The target is a CopG-like ribbon-helix-helix domain-containing protein from Cyanobacteriota.

Target sequence: MIKTATRENQVKLTVSVPPSLHVLLRSWALCEGRELTSVVLQCVELSIRQLKSNGSIPSAAIRNYETACDERLAIGGL

Starting nanobody, numbered sequentially along the chain: QVQLQESGGGLVQAGGSLRLSCAASEHNFIIVAEGWFRQAPGKEREFVAAISWSGRVTYYADSVKGRFTISRDNAKRTQYLQMSSLKPEDTAVYYCAARVIFASGSPSYPGLYWGQGTQVTVSS

Predicted structure:
Amino acid sequence: MIKTATRENQVKLTVSVPPSLHVLLRSWALCEGRELTSVVLQCVELSIRQLKSNGSIPSAAIRNYETACDERLAIGGL
Amino acid sequence: QVQLQESGGGLVQAGGSLRLSCAASEHNFIIVAEGWFRQAPGKEREFVAAISWSGRVTYYADSVKGRFTISRDNAKRTQYLQMSSLKPEDTAVYYCAARVIFASGSPSYPGLYWGQGTQVTVSS
Repeated sequence: MIKTATRENQVKLTVSVPPSLHVLLRSWALCEGRELTSVVLQCVELSIRQLKSNGSIPSAAIRNYETACDERLAIGGL
Repeated sequence: QVQLQESGGGLVQAGGSLRLSCAASEHNFIIVAEGWFRQAPGKEREFVAAISWSGRVTYYADSVKGRFTISRDNAKRTQYLQMSSLKPEDTAVYYCAARVIFASGSPSYPGLYWGQGTQVTVSS
């Protein structure tokens, strides 16, 4: 299998979390030898996928996401 | 890890048609665009076609415009490349690709991911 990973542009998202949640996330990352950000993104992606499948994400948000994807392809290619 | 599997390749006479399919693994990523590349022996891999996640935006290499059509079936998590009016010059290994912006599960990373390829041979 041929795999190529190309760096994607990122934007910063800042949130405040309870100290106990921060301990959990940091400990999880340490135990698995991962970056904290990797663990957080995993949790976010899994939650979004589940919420999307059960219809909990507002349609307007989904449409805005689709428009952003369309614009990205139009400007920057695949 | 994100995995892509092509199917539908084969041998076809010039002027004929084939439909390639690309299925993505059903877990742990968000794909924002998909596409196809191809590589003929002794040549560099070249872009063929791309489609946005919504299906509304498509692009084609000049060499295939009017002959190839890319589409998606969101329910099946599958994209298709319909190839018509095939020429011997279209002979190549065709690779599907997916632009992933978010994938859960270490060590997966955002990026462009490829399948293993499927051979298309067009005889004259």

All structures and binding effects described here are computed predictions, not measurements.

## Round 1: I30V and R99K

With I30V in CDR1 and R99K in CDR3 applied, predicted binding is reduced. Neither this variant nor the starting nanobody can be placed reliably on the target, so contacts cannot explain the difference. The starting design stays.

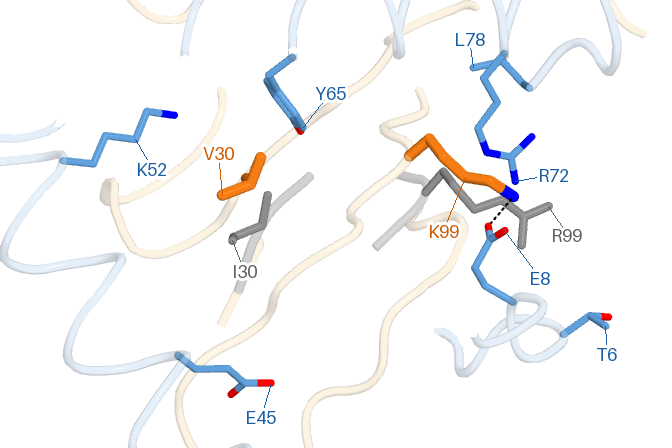
R99K and I30V near target residues including Glu45, Tyr65 and Leu78, with old side chains gray, new ones orange and the target's residues blue. Dashes in these pictures mark polar contacts in a single prediction; the text goes by what most predictions agree on, which may be fewer bonds.

## Round 2: V100S and P110D

The CDR3 replacements V100S and P110D improve predicted affinity. The nanobody now settles into a defined position, although neither new residue keeps a consistent hold on the target. Any benefit may be indirect, perhaps through the loop's shape. Both carry forward.

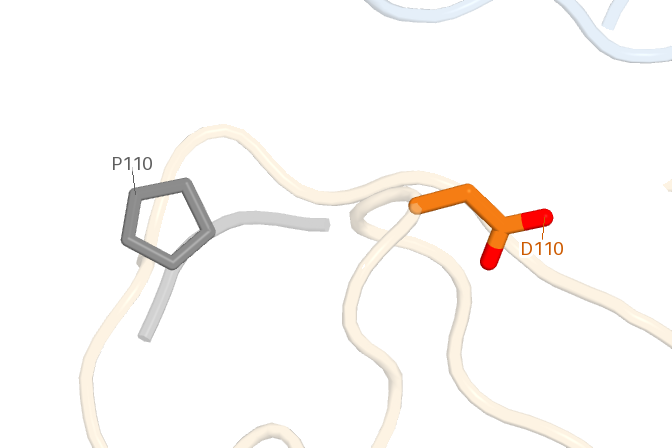
P110D, with the old binder laid onto the new pose and no target residue close enough to draw.

## Round 3: A33W and S52Y

When A33W in CDR1 and S52Y in CDR2 are applied, modelled binding weakens sharply. Ala33 had grazed the target's Leu73 and Leu78, while Ser52 hydrogen-bonded to its Asp70. With two aromatic rings in their place, the complex no longer has a dependable arrangement. Crowding is a likely cause, though either ring could be responsible. Both are dropped.

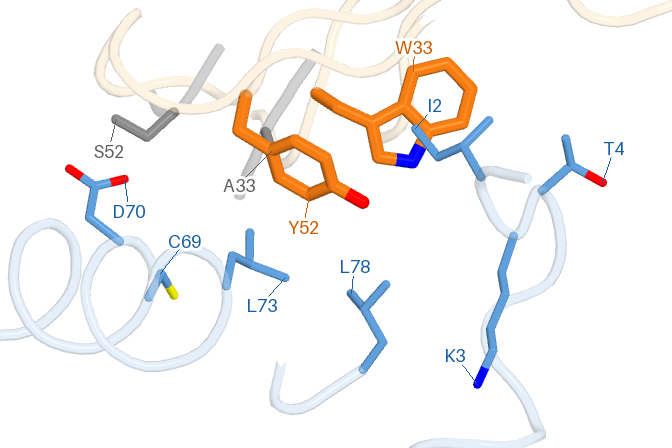
S52Y and A33W near target residues including Asp70, Leu73 and Leu78.

## Round 4: N28T and I31T

With N28T and I31T applied in CDR1, predicted binding is enhanced. Asn28 lay against the target's Arg49 and Ser53, whereas Thr28 only brushes Arg49. Position 31 keeps its backbone hydrogen bond to the target's Tyr65.

The gains appear in CDR2: Trp53 meets the target's Cys69, Ser54 rests against its Glu66, and Arg56 forms a salt bridge with that glutamate. These may outweigh a lost hydrogen bond from the binder's Ser104 to the target's Glu45. Both threonines are kept.

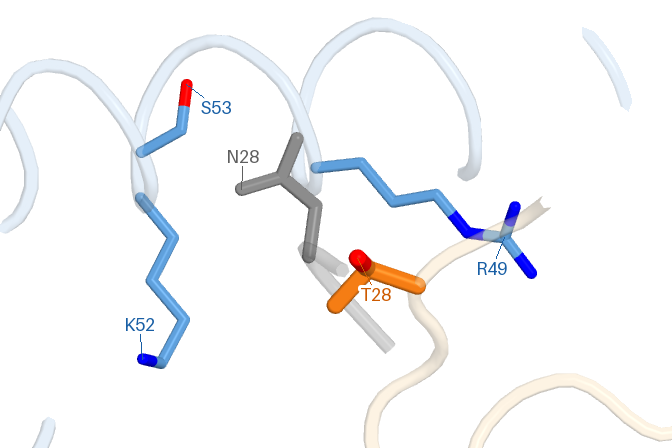
N28T beside the target's Arg49, Lys52 and Ser53.

## Round 5: W53N and D110R

W53N in CDR2 and D110R in CDR3 leave predicted affinity about as it is. Trp53 covered the target's Tyr65, Glu66 and Cys69, and the smaller asparagine retains only Cys69. Arg110 gives up the aspartate's faint contact with the target's Ala5 and Thr6.

Elsewhere, the binder's Ile30 gains contact with the target's Arg49, while Arg56 loses its bridge to the target's Glu66. Neither the large ring nor the negative charge seems essential, but the best design so far stands.

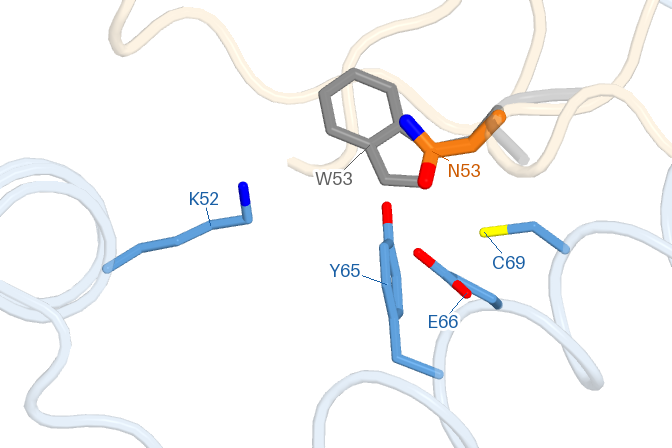
W53N beside the target's Lys52, Tyr65, Glu66 and Cys69.

## Round 6: D110G

When D110G is applied alone, modelled binding persists roughly unchanged. Glycine makes no lasting target contact, and the binder's Trp53 and Arg56 let go of the target's Cys69 and Glu66, respectively. This suggests that those links, like the aspartate itself, contribute little. The replacement is not adopted.

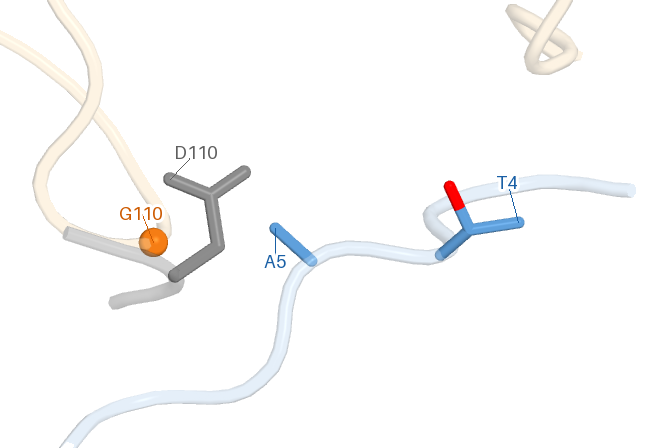
D110G near the target's Thr4 and Ala5.

## Round 7: R56Y

With R56Y applied in CDR2, predicted binding is greatly reduced. Arg56 formed salt bridges with the target's Glu66 and Asp70, and the neutral tyrosine leaves the nanobody without a reliable docking position. Since the Glu66 bridge disappeared at little cost in rounds 5 and 6, Asp70 is probably the more important partner. Arg56 stays.

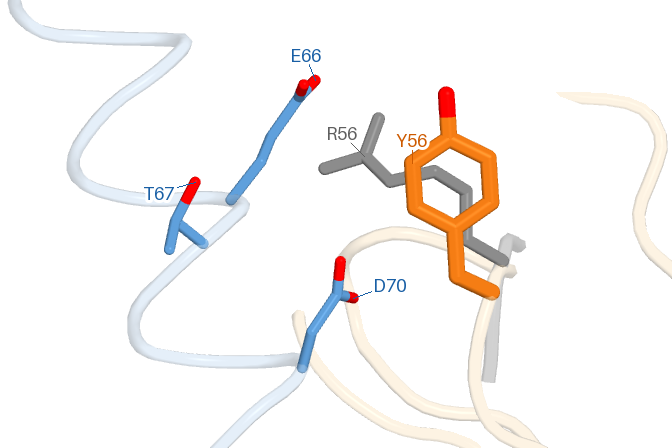
R56Y near the target's Glu66, Thr67 and Asp70, with the variant laid onto the earlier design's pose.

## Round 8: V32Q

V32Q in CDR1 improves predicted affinity. Valine sat against the target's Cys69 and Arg72. Glutamine keeps the Cys69 contact, and its longer, polar side chain reaches a hydrogen bond with the target's Glu8, a plausible source of the gain. The binder's Ile30 also meets the target's Arg49, while Trp53 leaves the target's Cys69. Gln32 carries forward.

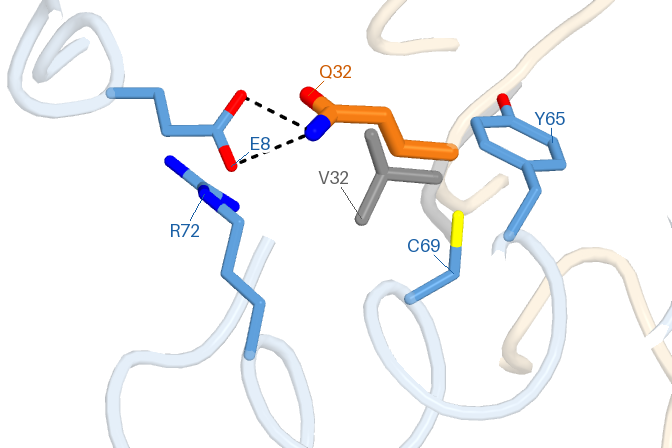
V32Q among the target's Glu8, Tyr65, Cys69 and Arg72.

## Round 9: W53S and F102L

When W53S in CDR2 and F102L in CDR3 are applied, modelled binding strengthens. Ser53 only skims the surface the tryptophan covered. Phe102 lay against the target's Glu45 and Ile48, whereas Leu102 contacts Leu41 and Glu45. The binder's Ile30 takes over the target's Ile48, and Ile101 settles against its Glu45.

A closer nonpolar fit along this helix may explain the gain, which comes despite lost hydrogen bonds from the binder's Thr28 backbone, Gln32 and Arg99. Both replacements are kept.

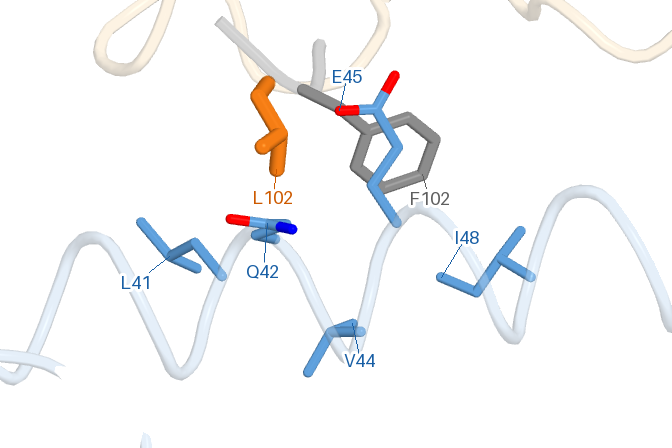
F102L beside target residues including Leu41, Glu45 and Ile48.

## Round 10: T28I and F29M

With T28I and F29M applied in CDR1, predicted binding is strongly reduced. Thr28 hydrogen-bonded to the target's Arg49. Isoleucine still touches that arginine but, lacking a hydroxyl, bonds only through its backbone. Met29 grazes the target's Glu45 and Arg49 just as phenylalanine did.

These modest changes hardly account for so large a drop, and Phe29 may help shape the loop. Both are discarded.

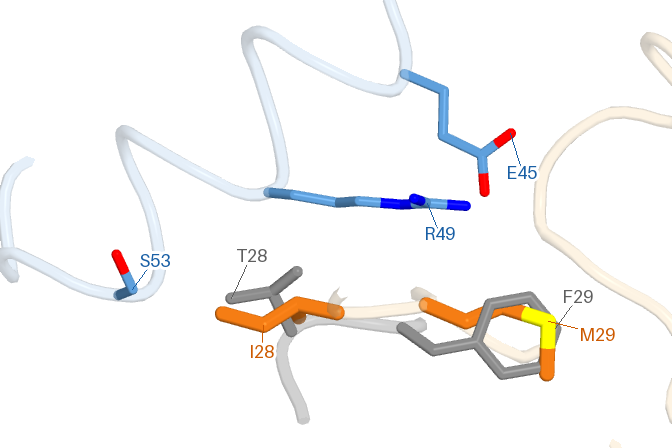
T28I and F29M near the target's Glu45, Arg49 and Ser53.

## Round 11: G35A and L112V

G35A in CDR1 and L112V in CDR3 greatly weaken predicted affinity. Leu112 rested against the target's terminal Leu78, which the shorter valine no longer holds. The binder's Ala35 and Arg99 gain contact with Leu78, but Ala50 loses it. The pair appears to disturb the fit around this leucine, and neither is kept.

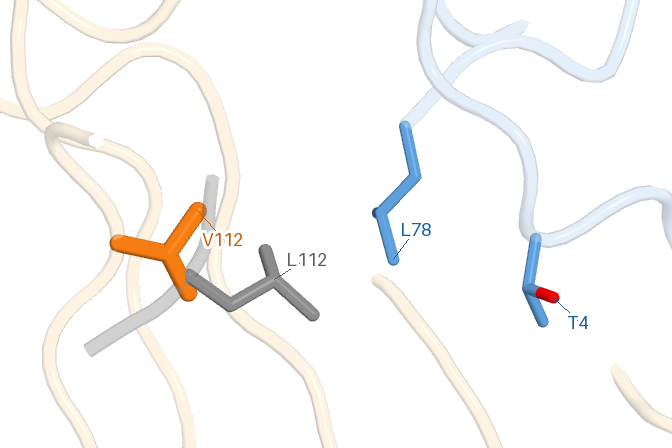
L112V near the target's Thr4 and Leu78.

## Round 12: P107G and Y109E

When P107G and Y109E are applied in CDR3, modelled binding strengthens. Neither position engages the target consistently before or after, so contacts do not explain the result. Added loop flexibility or a changed surface charge might contribute. This becomes the best design so far.

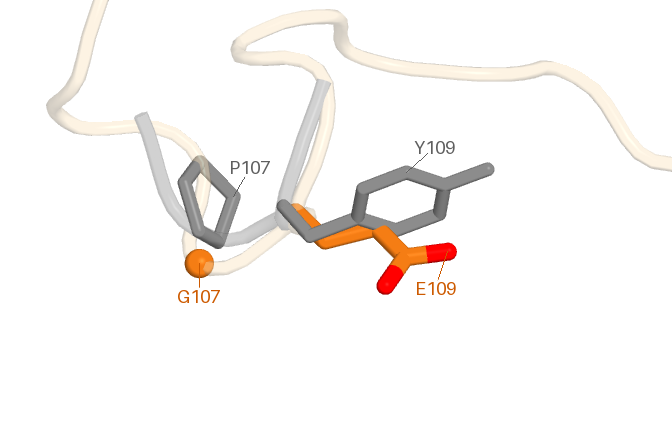
Y109E and P107G, with no target residue close enough to draw.

## Round 13: E34Y and R99D

With E34Y in CDR1 and R99D in CDR3 applied, predicted binding falls steeply. Position 34 stays in marginal contact with the target's Leu78. Arg99 hydrogen-bonded to that leucine's backbone, whereas Asp99 lies against it and forms a salt bridge with the target's Arg72.

The whole nanobody shifts. Despite new contacts elsewhere, Thr28 loses its hydrogen bond to the target's Arg49, and Ile30 leaves the target's Arg49 and Lys52. The new bridge may come at the expense of CDR1's grip. Both replacements are dropped.

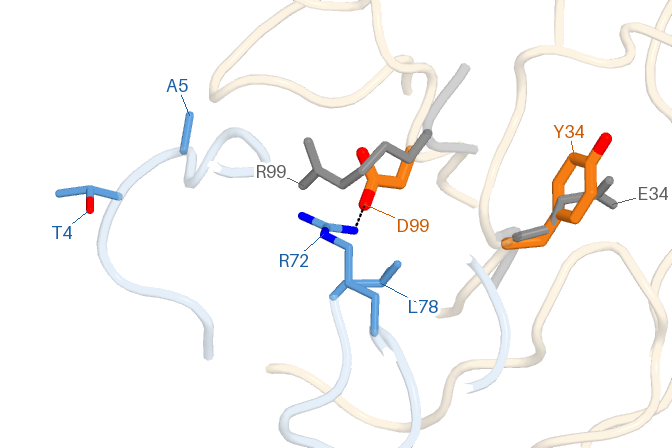
R99D and E34Y near the target's Thr4, Ala5, Arg72 and Leu78.

## Round 14: F29L and I101L

F29L in CDR1 and I101L in CDR3 greatly weaken predicted affinity. Leu29 brushes only the target's Arg49, while Leu101 keeps isoleucine's contacts with the target's Glu45 and Tyr65 and adds Ile48. The contacts offer no clear explanation. As in round 10, Phe29 is gone, hinting at a structural role without isolating it. Neither carries forward.

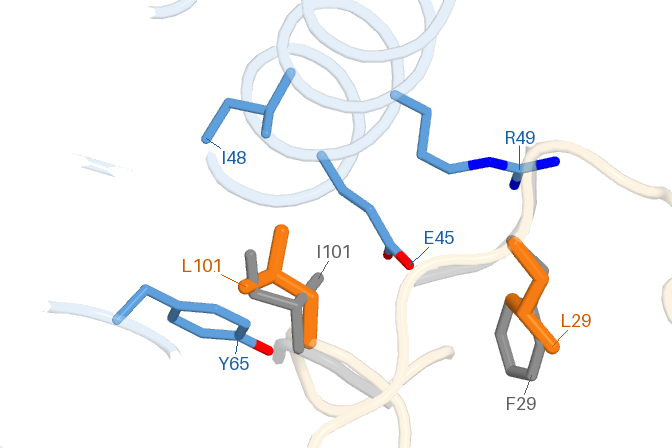
I101L and F29L near the target's Glu45, Ile48, Arg49 and Tyr65.

## Round 15: E34V and I101V

When E34V in CDR1 and I101V in CDR3 are applied, modelled binding weakens markedly. Val34 still just grazes the target's Leu78, but Val101, one carbon shorter than isoleucine, loses the target's Glu45 and Tyr65. The binder's Leu102 also leaves the target's Leu41, and Thr28 loses its bond to the target's Arg49.

New hydrogen bonds from the binder's Gln32 and Arg99 apparently cannot compensate. Removing Glu34 may also matter, as in round 13. Both are discarded.

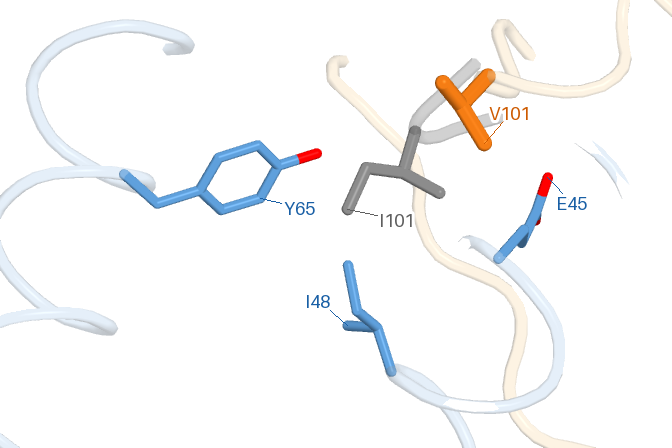
I101V beside the target's Glu45, Ile48 and Tyr65.

## Round 16: S100R

With S100R applied in CDR3, predicted binding is greatly reduced. Serine had only light contact with the target's Glu45. Arginine forms a salt bridge with it, the binder's Tyr113 adds a hydrogen bond to it, and Thr28 meets the target's Ser53. These gains do not explain the drop, though fitting a long, charged side chain here may strain the loop. Ser100 stays.

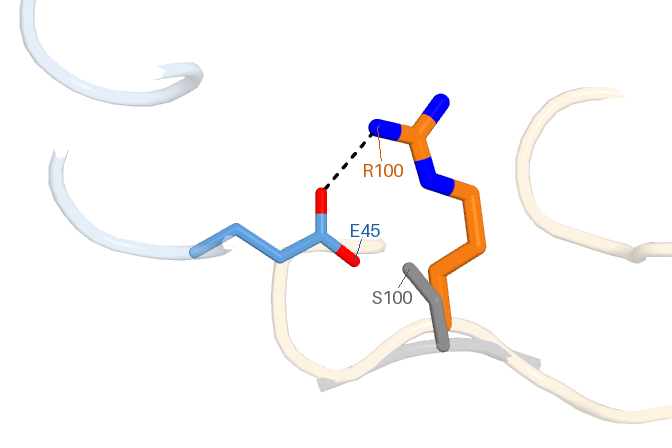
S100R beside the target's Glu45.

## What the target wants

The best design overall comes from round 12. It carries N28T, I31T, V32Q, W53S, V100S, F102L, P107G, Y109E and P110D, and is predicted to bind far better than the start, with a confidently modelled interface.

Final sequence: QVQLQESGGGLVQAGGSLRLSCAASEHTFITQAEGWFRQAPGKEREFVAAISSSGRVTYYADSVKGRFTISRDNAKRTQYLQMSSLKPEDTAVYYCAARSILASGSGSEDGLYWGQGTQVTVSS

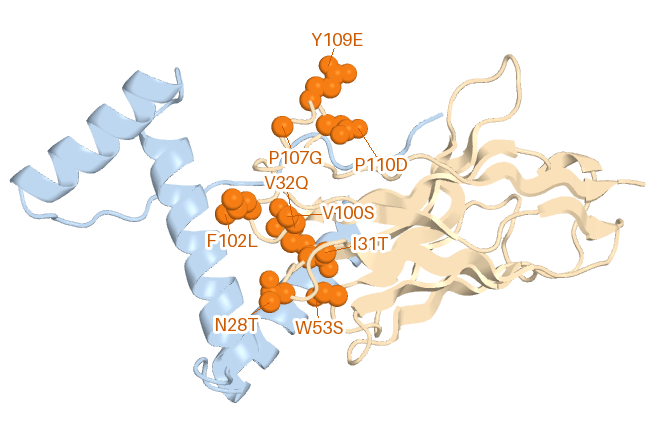
The final complex, with the target pale blue, the binder pale orange and side chains that differ from the start as orange spheres.

The predictions favor polar partners for two charged target residues. Asp70 takes a salt bridge from the binder's Arg56 and hydrogen bonds from the small Ser52 and Ser54. Arg49 pairs with the binder's Glu26 and Thr28. Glutamine is preferred over valine at binder position 32, against the target's Cys69, although its bond to Glu8 does not persist.

They also favor well-fitted aliphatic side chains. The binder's Ile30, Ile101 and Leu102 together cover the target's helical surface from Leu41 to Lys52, along with Tyr65, which the Thr31 backbone also binds. The binder's Ala33, Ala50 and Val57 meet the target's Leu73. Phe37, Ala50 and Leu112 surround the target's Leu78, whose backbone bonds to the binder's Arg99.

The clearest changes to avoid are tyrosine at binder position 56 and arginine at 100. Paired replacements also argue, less directly, against bulk at 33, 35 and 52, shorter side chains at 101 and 112, an acid at 99, and replacing Phe29 or Glu34. Positions 53 and 110 appear more tolerant. On this target, an extra salt bridge does not by itself improve predicted binding.